Target, methylated-DNA-[protein]-cysteine S-methyltransferase DNA binding domain-containing protein: MNFYAQVYKITKKIPPGKVSTYGQIASLISSPRAAIMVGWALHLTKPQDKVPWQRVINSKGMISTTCLDHPKEQQAFLLRQEKVKVNEIDGNYFIDLTKYLWWPRA

Starting antibody Fv, numbered sequentially along each chain: VH: QVQLQESGPGLVKPSETLSLTCSVSGGFSIVLVDTWIRQPPGKGLEWVGYILYGVGAAYNPSLKSRITISVAPSKNHFSLELTSMTAADTAVYYCARLEWDSDEQTVYWGQGTLVTVSS VL: DIVMTQSPVSLPVTPGEPASISCNSSQSAIASNGENALDWYLQKPGQSPKLMIYLASDRAFGVPDRFSGSGSGTDFTLKISRVEAEDVGVYYCMQSASGRFTFGPGTRVDIK

Folding the sequences together gives this model.
């Protein structure tokens, strides 16, 4: 299974109301230095793929997408629909990783 | 050792479609980005696009409607089609493969192939 | 549209002395994952480009430690602590933060 298929598979395992980081997903695929490629794969998701791209944020707990098809405001909206507390400070969106970070089981 | 080689026509008539193939031999990595980059004579590098196998492609917005990039199921070659060629598309075309492993990024480049657009 | 700029355009160097090349991006090169998605390539005369630095500061395999990269956000620097004759060529920065690649215009390094 190629890396990008594994990104989508792992992202689909994130429960509603939880988040993961790009680095966590890359590490679960045994490619911890490939976190930027996780971001690129998620930028290309389409609605029919049913990949919960909104559940992936950076390691600072920040919504930081740079993708026009997956804008920060939409990510914040989708996470709030999942009952995730998304705080807005000076136009930046933050999530408390101590509360919302997913712990995948082996 | 991973090696990349571009193949395709060196001369293309205006309005026709350029079709290039990059053949890849050696090496293996689970994280691959297959990329096309061009360089007009005497000028700088310009990204054309890349493909993430099994996911999709990203294209330079200035060329987007004219580009198709695809990858063979075996991942031993990938291709570029660029439609409606003009003199502005004359360039050396490079293929490149970005690979990531657990510790580092590596980029392998083909030697480049000159494509000239003239009648 | 992301605009990349580099300075200087041309950099004549004396072997054994340091060199410094600047790169500026019109938008932040910080990718979604929080890393600086800024790479440096060297194209030696008559050759294909070669990756030198990735993620702003990580040296690619086989790149001598006289090459170092620094910077964050929009402003980046490549330094060569002691230039050697083999270091001549055109240096390009490239951002990939937006899921698209944008090259800088290049800095030509020549022995004077």

All structures and binding outcomes here are computed predictions, with no affinity measurements behind them.

## Round 1

What does heavy-chain Trp100→Phe / light-chain Ser32→Ala / light-chain Ser98→Thr do?

Prediction: The variant is a better predicted binder and becomes the current lead. The smaller ring at heavy-chain 100 keeps target Met37 but leaves Ala34. Light-chain Ala32 retains serine's packing against target Tyr22 and backbone hydrogen bond to Ser64, while light-chain 98 remains peripheral. These contacts do not explain the gain.

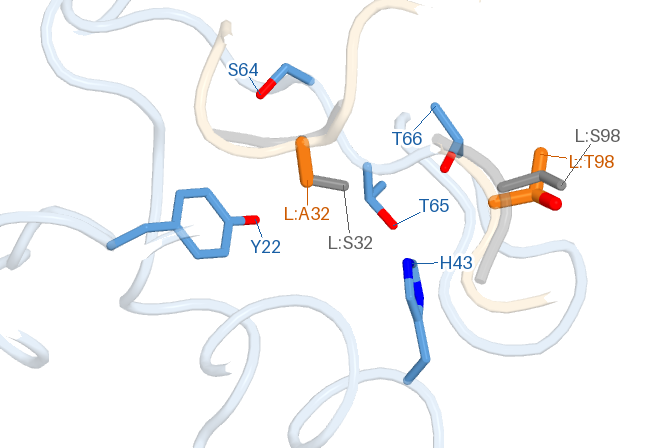
Light-chain Ser32→Ala / Ser98→Thr near target Tyr22, His43, Ser64 and Thr66, with old side chains gray, new ones orange and target residues blue. Here and below, any dashes link polar atoms that lie close in one sampled model; the description keeps to bonds found in a majority of the models.

## Round 2

How does heavy-chain Tyr53→Leu / light-chain Asn33→Met / light-chain Phe101→Tyr fare?

Prediction: It is a far poorer predicted binder, so the lead stands. The original residues meet target Asn2, the Tyr22, Ala35 and Ile36 patch, and Trp40, respectively. Methionine may be too long for that patch, but the variant cannot be placed reliably.

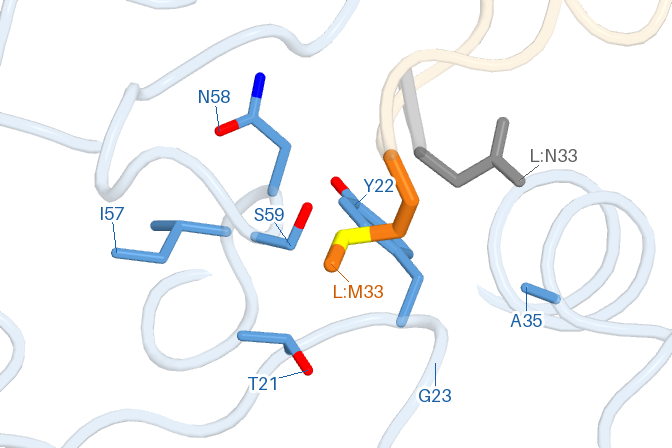
Light-chain Asn33→Met, overlaid on the earlier pose near target Tyr22 and Ala35.

## Round 3

What follows from heavy-chain Leu52→Asn / Gly56→Gln?

Prediction: The pair is predicted to weaken binding greatly and is dropped. In the lead, heavy-chain Leu52 nestles among target Tyr4, Trp40, Ala41 and Leu44, while heavy-chain Gly56 only grazes that leucine. A polar amide probably suits this hydrophobic surface poorly, though no dependable pose emerges.

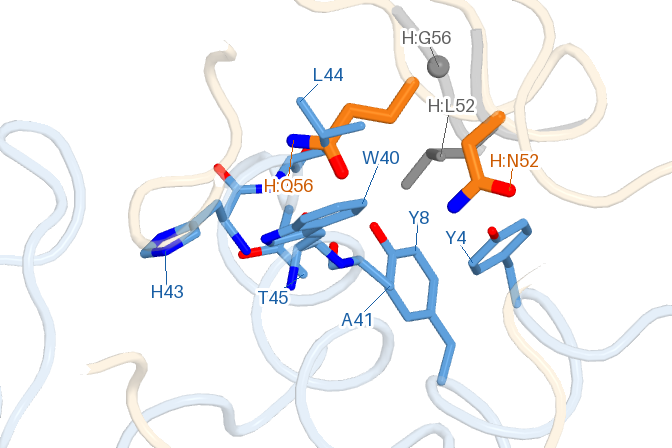
Heavy-chain Leu52→Asn / Gly56→Gln, overlaid on the earlier pose near target Tyr4, Trp40 and Leu44.

## Round 4

What about heavy-chain Leu52→Val / light-chain Ala32→Ser / light-chain Ser96→Glu?

Prediction: This is a much poorer predicted binder, and the lead is unchanged. Its placement is uncertain. Valine is hydrophobic but may lack leucine's reach. Light-chain Ser96 lies against target Trp40 and makes a backbone hydrogen bond to it, so a larger, charged glutamate could also be responsible.

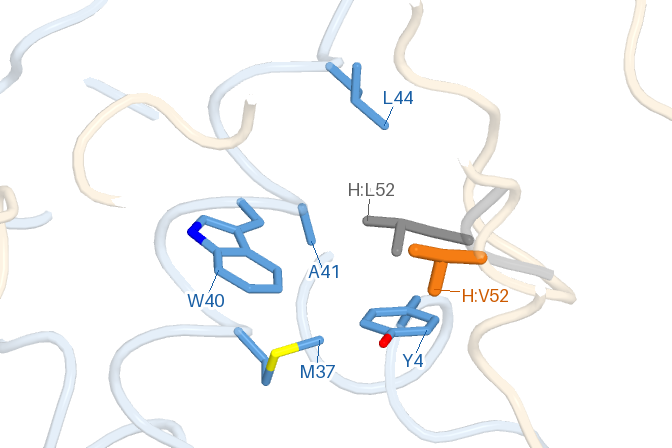
Heavy-chain Leu52→Val, overlaid on the earlier pose near target Tyr4, Trp40 and Leu44.

## Round 5

How does the design respond to heavy-chain Leu32→Thr / Leu52→Tyr?

Prediction: These substitutions are predicted to weaken binding sharply, and neither is kept. The lead's heavy-chain Leu32 makes a backbone hydrogen bond to target Tyr4, which threonine could in principle preserve. Tyrosine may overfill the space at heavy-chain 52, but there is no trustworthy pose to check.

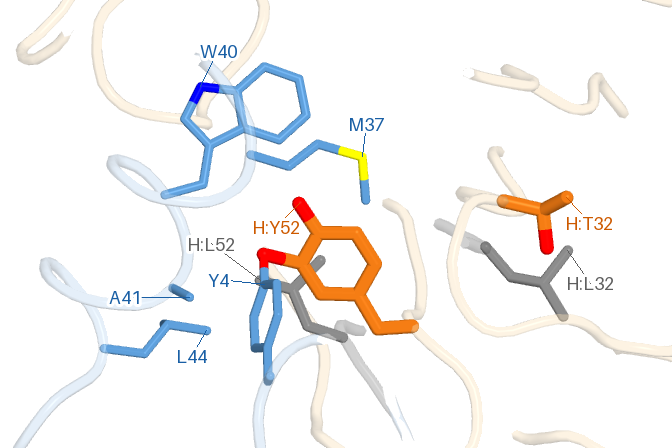
Heavy-chain Leu32→Thr / Leu52→Tyr near target Tyr4, Met37, Trp40 and Leu44.

## Round 6

What happens with heavy-chain Ile30→Asn / Asp103→Asn / Gln105→Tyr?

Prediction: A better predicted binder results and takes the lead. Heavy-chain Gln105 has no lasting contact, whereas tyrosine reaches target Met37. Heavy-chain 30 and 103 stay marginal. Heavy-chain Phe100 gains target Arg33, while heavy-chain Val33 and Tyr53 lose packing against target Met37 and Asn2, respectively. Aromatic rings pair well with methionine, a plausible but unisolated source of the gain.

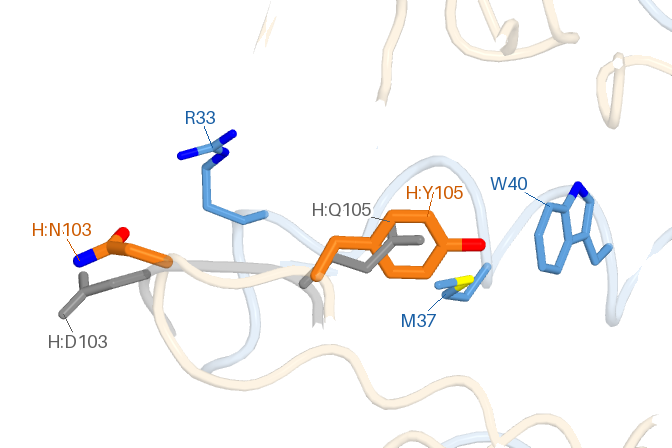
Heavy-chain Asp103→Asn / Gln105→Tyr near target Arg33, Met37 and Trp40.

## Round 7

Which way does heavy-chain Asn30→Ile / Val31→Met move the design?

Prediction: It is predicted to weaken binding and is set aside. Heavy-chain Met31 keeps valine's contacts with target Phe3 and Met37 and adds target Ser31, while heavy-chain 30 still only brushes the surface. The extra contact does not explain the loss; methionine may crowd the site.

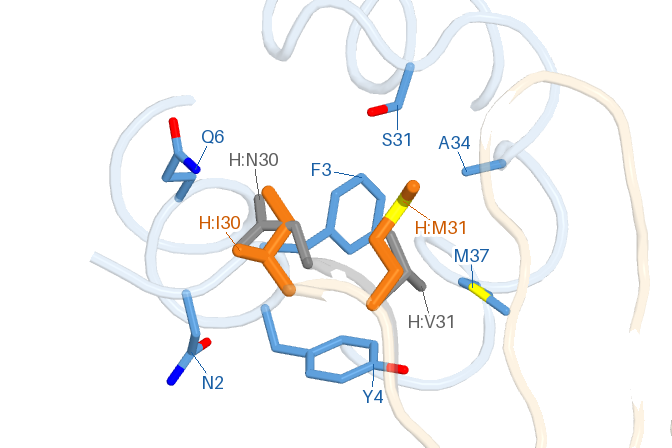
Heavy-chain Asn30→Ile / Val31→Met near target Phe3, Ser31 and Met37.

## Round 8

What is the effect of light-chain Asn33→Ser / Glu35→Asp?

Prediction: The pair is predicted to strengthen binding and is carried forward. Light-chain Ser33 holds target Tyr22 and Ala35 but releases Ile36, and light-chain Asp35, like glutamate, makes only glancing contact. Both side chains are shorter, which may let the loop settle more comfortably.

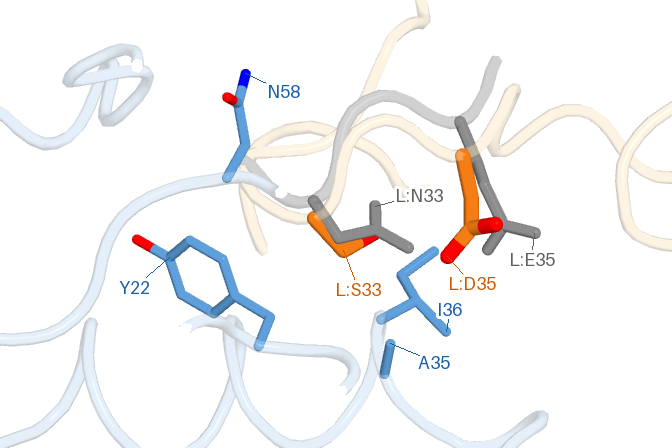
Light-chain Asn33→Ser / Glu35→Asp near target Tyr22, Ala35 and Ile36.

## Round 9

How does heavy-chain Tyr105→His / light-chain Ala37→Pro compare with the current lead?

Prediction: It is a poorer predicted binder and is not kept. Histidine preserves the hydrogen bond to the backbone of target Arg33 but loses Met37, while proline presses closer to target Ile36. Heavy-chain Leu98 also loses target Met37, and heavy-chain Phe100 trades target Ser31 and Arg33 for it. The smaller, more polar ring may support this cluster less well.

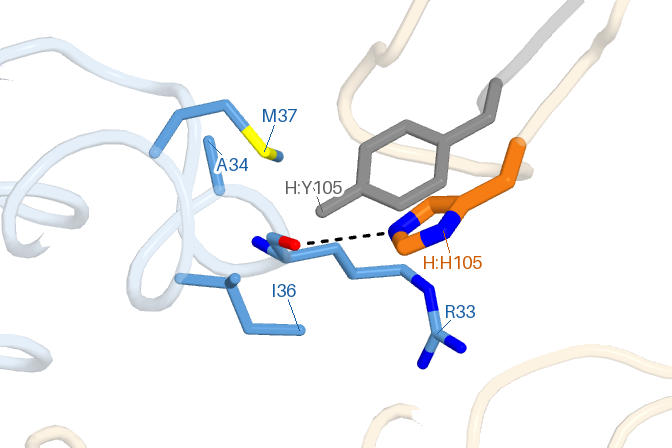
Heavy-chain Tyr105→His near target Arg33 and Met37.

## Round 10

What comes of heavy-chain Leu32→Tyr / Tyr53→Pro / Gly54→Ser?

Prediction: Together they give a better predicted binder, the new lead. Heavy-chain Tyr32 keeps the backbone hydrogen bond to target Tyr4 but sheds leucine's packing against Phe3, Tyr4 and Met37. Heavy-chain 53 shifts from target Asn2 to Tyr4, and the new serine hydrogen-bonds to Asn2, where glycine made no stable contact. Adding proline and removing glycine may also stiffen the loop.

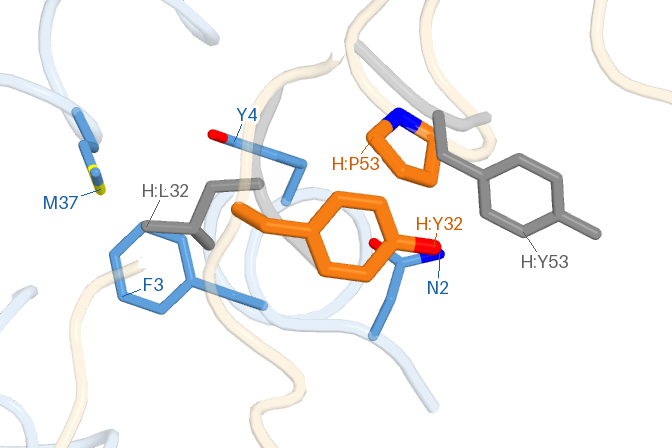
Heavy-chain Leu32→Tyr / Tyr53→Pro near target Asn2, Phe3, Tyr4 and Met37.

## Round 11

Does heavy-chain Val31→Ala / Ser102→Asn change anything?

Prediction: It is predicted to strengthen binding, and both substitutions join the lead. Heavy-chain Ala31 meets target Phe3 and Met37 just as valine does, and heavy-chain 102 stays unengaged. The contacts offer no clear cause, though a preference for a small residue at heavy-chain 31 would also fit round 7.

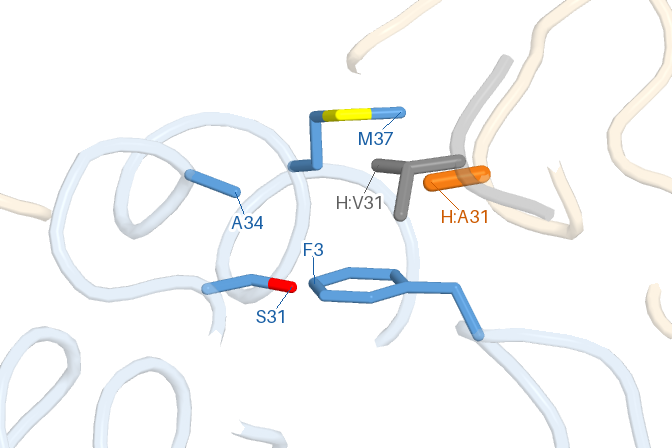
Heavy-chain Val31→Ala near target Phe3 and Met37.

## Round 12

Where does light-chain Gly99→Thr / Phe101→Tyr leave the design?

Prediction: Predicted binding is about the same, so the current lead stays. Threonine turns a faint touch on target His43 into packing, and tyrosine keeps phenylalanine's contact with target Trp40, but light-chain Ala37 loses target Ile36. These changes may cancel. Tyrosine's apparent tolerance here points toward the other substitutions in round 2.

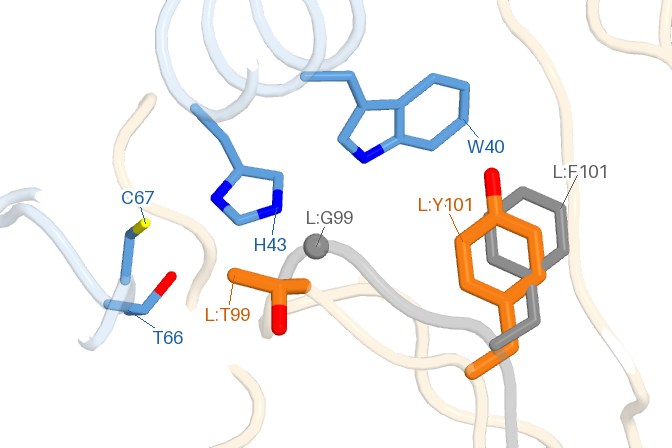
Light-chain Gly99→Thr / Phe101→Tyr near target Trp40 and His43.

## Round 13

What should we expect from heavy-chain Leu52→His / light-chain Ser33→Ile / light-chain Asp58→Ile?

Prediction: The variant is a far poorer predicted binder and is discarded. No convincing pose is found, and each substitution is suspect. Histidine brings polarity to target Tyr4, Trp40 and Leu44, light-chain Ile33 adds bulk beside target Tyr22, and light-chain Ile58 cannot form aspartate's salt bridge with target Arg33.

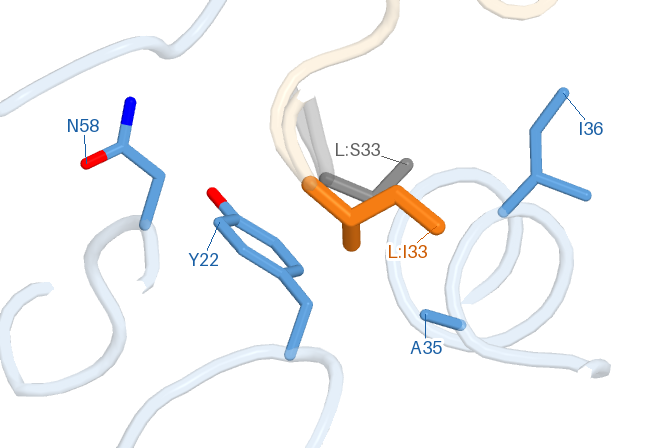
Light-chain Ser33→Ile, overlaid on the earlier pose near target Tyr22, Ala35 and Ile36.

## Round 14

How does heavy-chain Asn103→Gln / light-chain Ser33→Tyr turn out?

Prediction: It is predicted to weaken binding greatly, leaving the lead in place. Light-chain Tyr33 adds target Ile36 to serine's contacts, but heavy-chain Gln103 loses asparagine's packing and backbone hydrogen bond with target Arg33. Heavy-chain Tyr105 lets go of target Arg33 and Met37, and heavy-chain Phe100 of target Ser31, although heavy-chain Leu52 gains target Ala41. Either larger side chain might displace the heavy-chain CDR3 loop.

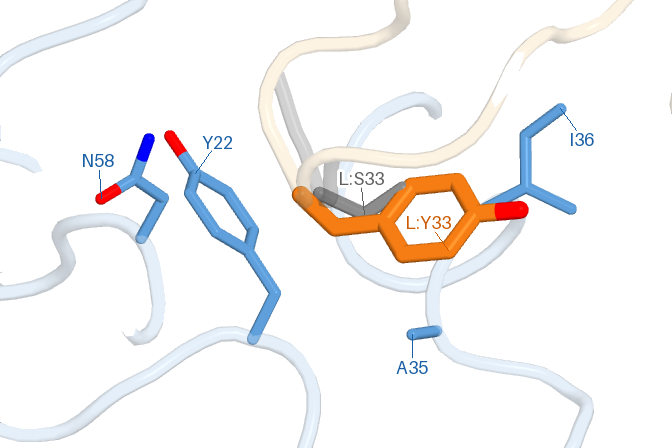
Light-chain Ser33→Tyr near target Tyr22, Ala35 and Ile36.

## Round 15

What does heavy-chain Asn103→His / light-chain Ser33→Met / light-chain Asp58→Glu bring?

Prediction: The result is a much poorer predicted binder and is not adopted. Histidine still lies against target Arg33 but loses the backbone hydrogen bond, and glutamate loses the salt bridge despite keeping the charge. Methionine reaches target Ile36 as light-chain Ala37 loses it. Geometry around target Arg33 seems to matter, and bulk at light-chain 33 may again contribute.

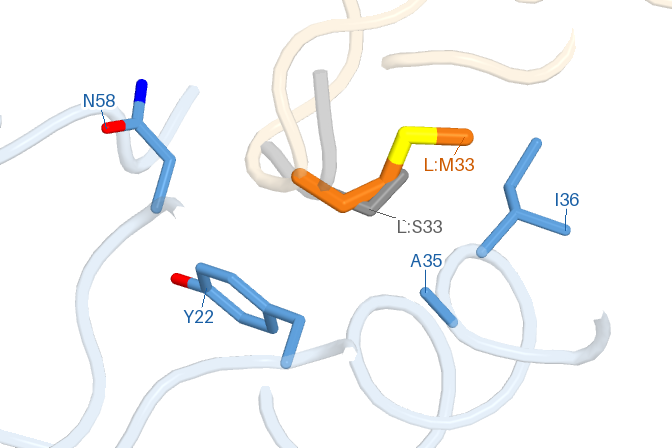
Light-chain Ser33→Met near target Tyr22, Ala35 and Ile36.

## What the predictions favor

The best design comes from round 11 and combines the substitutions of rounds 1, 6, 8, 10 and 11. It is a far better predicted binder than the start, with a confidently modelled interface.

Final design: VH: QVQLQESGPGLVKPSETLSLTCSVSGGFSNAYVDTWIRQPPGKGLEWVGYILPSVGAAYNPSLKSRITISVAPSKNHFSLELTSMTAADTAVYYCARLEFDNNEYTVYWGQGTLVTVSS VL: DIVMTQSPVSLPVTPGEPASISCNSSQSAIAASGDNALDWYLQKPGQSPKLMIYLASDRAFGVPDRFSGSGSGTDFTLKISRVEAEDVGVYYCMQSATGRFTFGPGTRVDIK

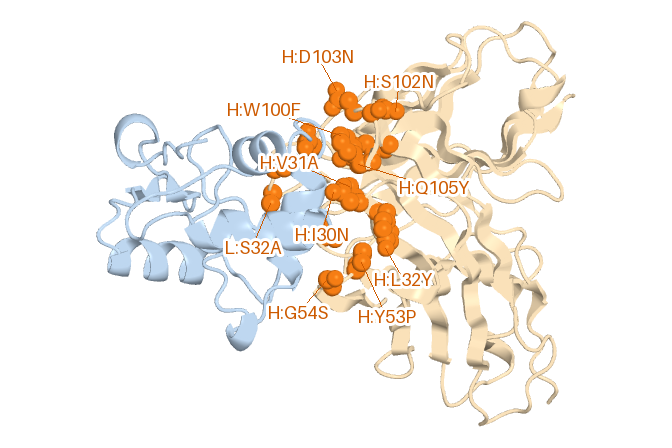
The final complex, with the target pale blue, the binder pale orange and side chains that differ from the start as orange spheres.

Since substitutions always come in groups, preferences at single positions are inferences. On the heavy chain, the predictions favor aliphatic Leu52 and Val55 against target Tyr4 and Leu44, small Ala31 against target Phe3 and Met37, and aromatic Phe100 and Tyr105 around target Arg33 and Met37. Short polar side chains suit the edges: heavy-chain Asn30 and Ser54 hydrogen-bond to the target's N-terminal residues, as does the backbone at heavy-chain Pro53, while heavy-chain Asn103 engages target Arg33.

On the light chain, they favor small Ala32 and Ser33 beside target Tyr22, acidic Asp58 paired with target Arg33, and compact Ser96 plus an aromatic ring at 101 against target Trp40.

They disfavor replacing heavy-chain Leu52 with a polar, shorter or aromatic residue, adding bulk at heavy-chain 31 or light-chain 33, and disturbing the bonds to target Arg33, even when new contacts appear elsewhere.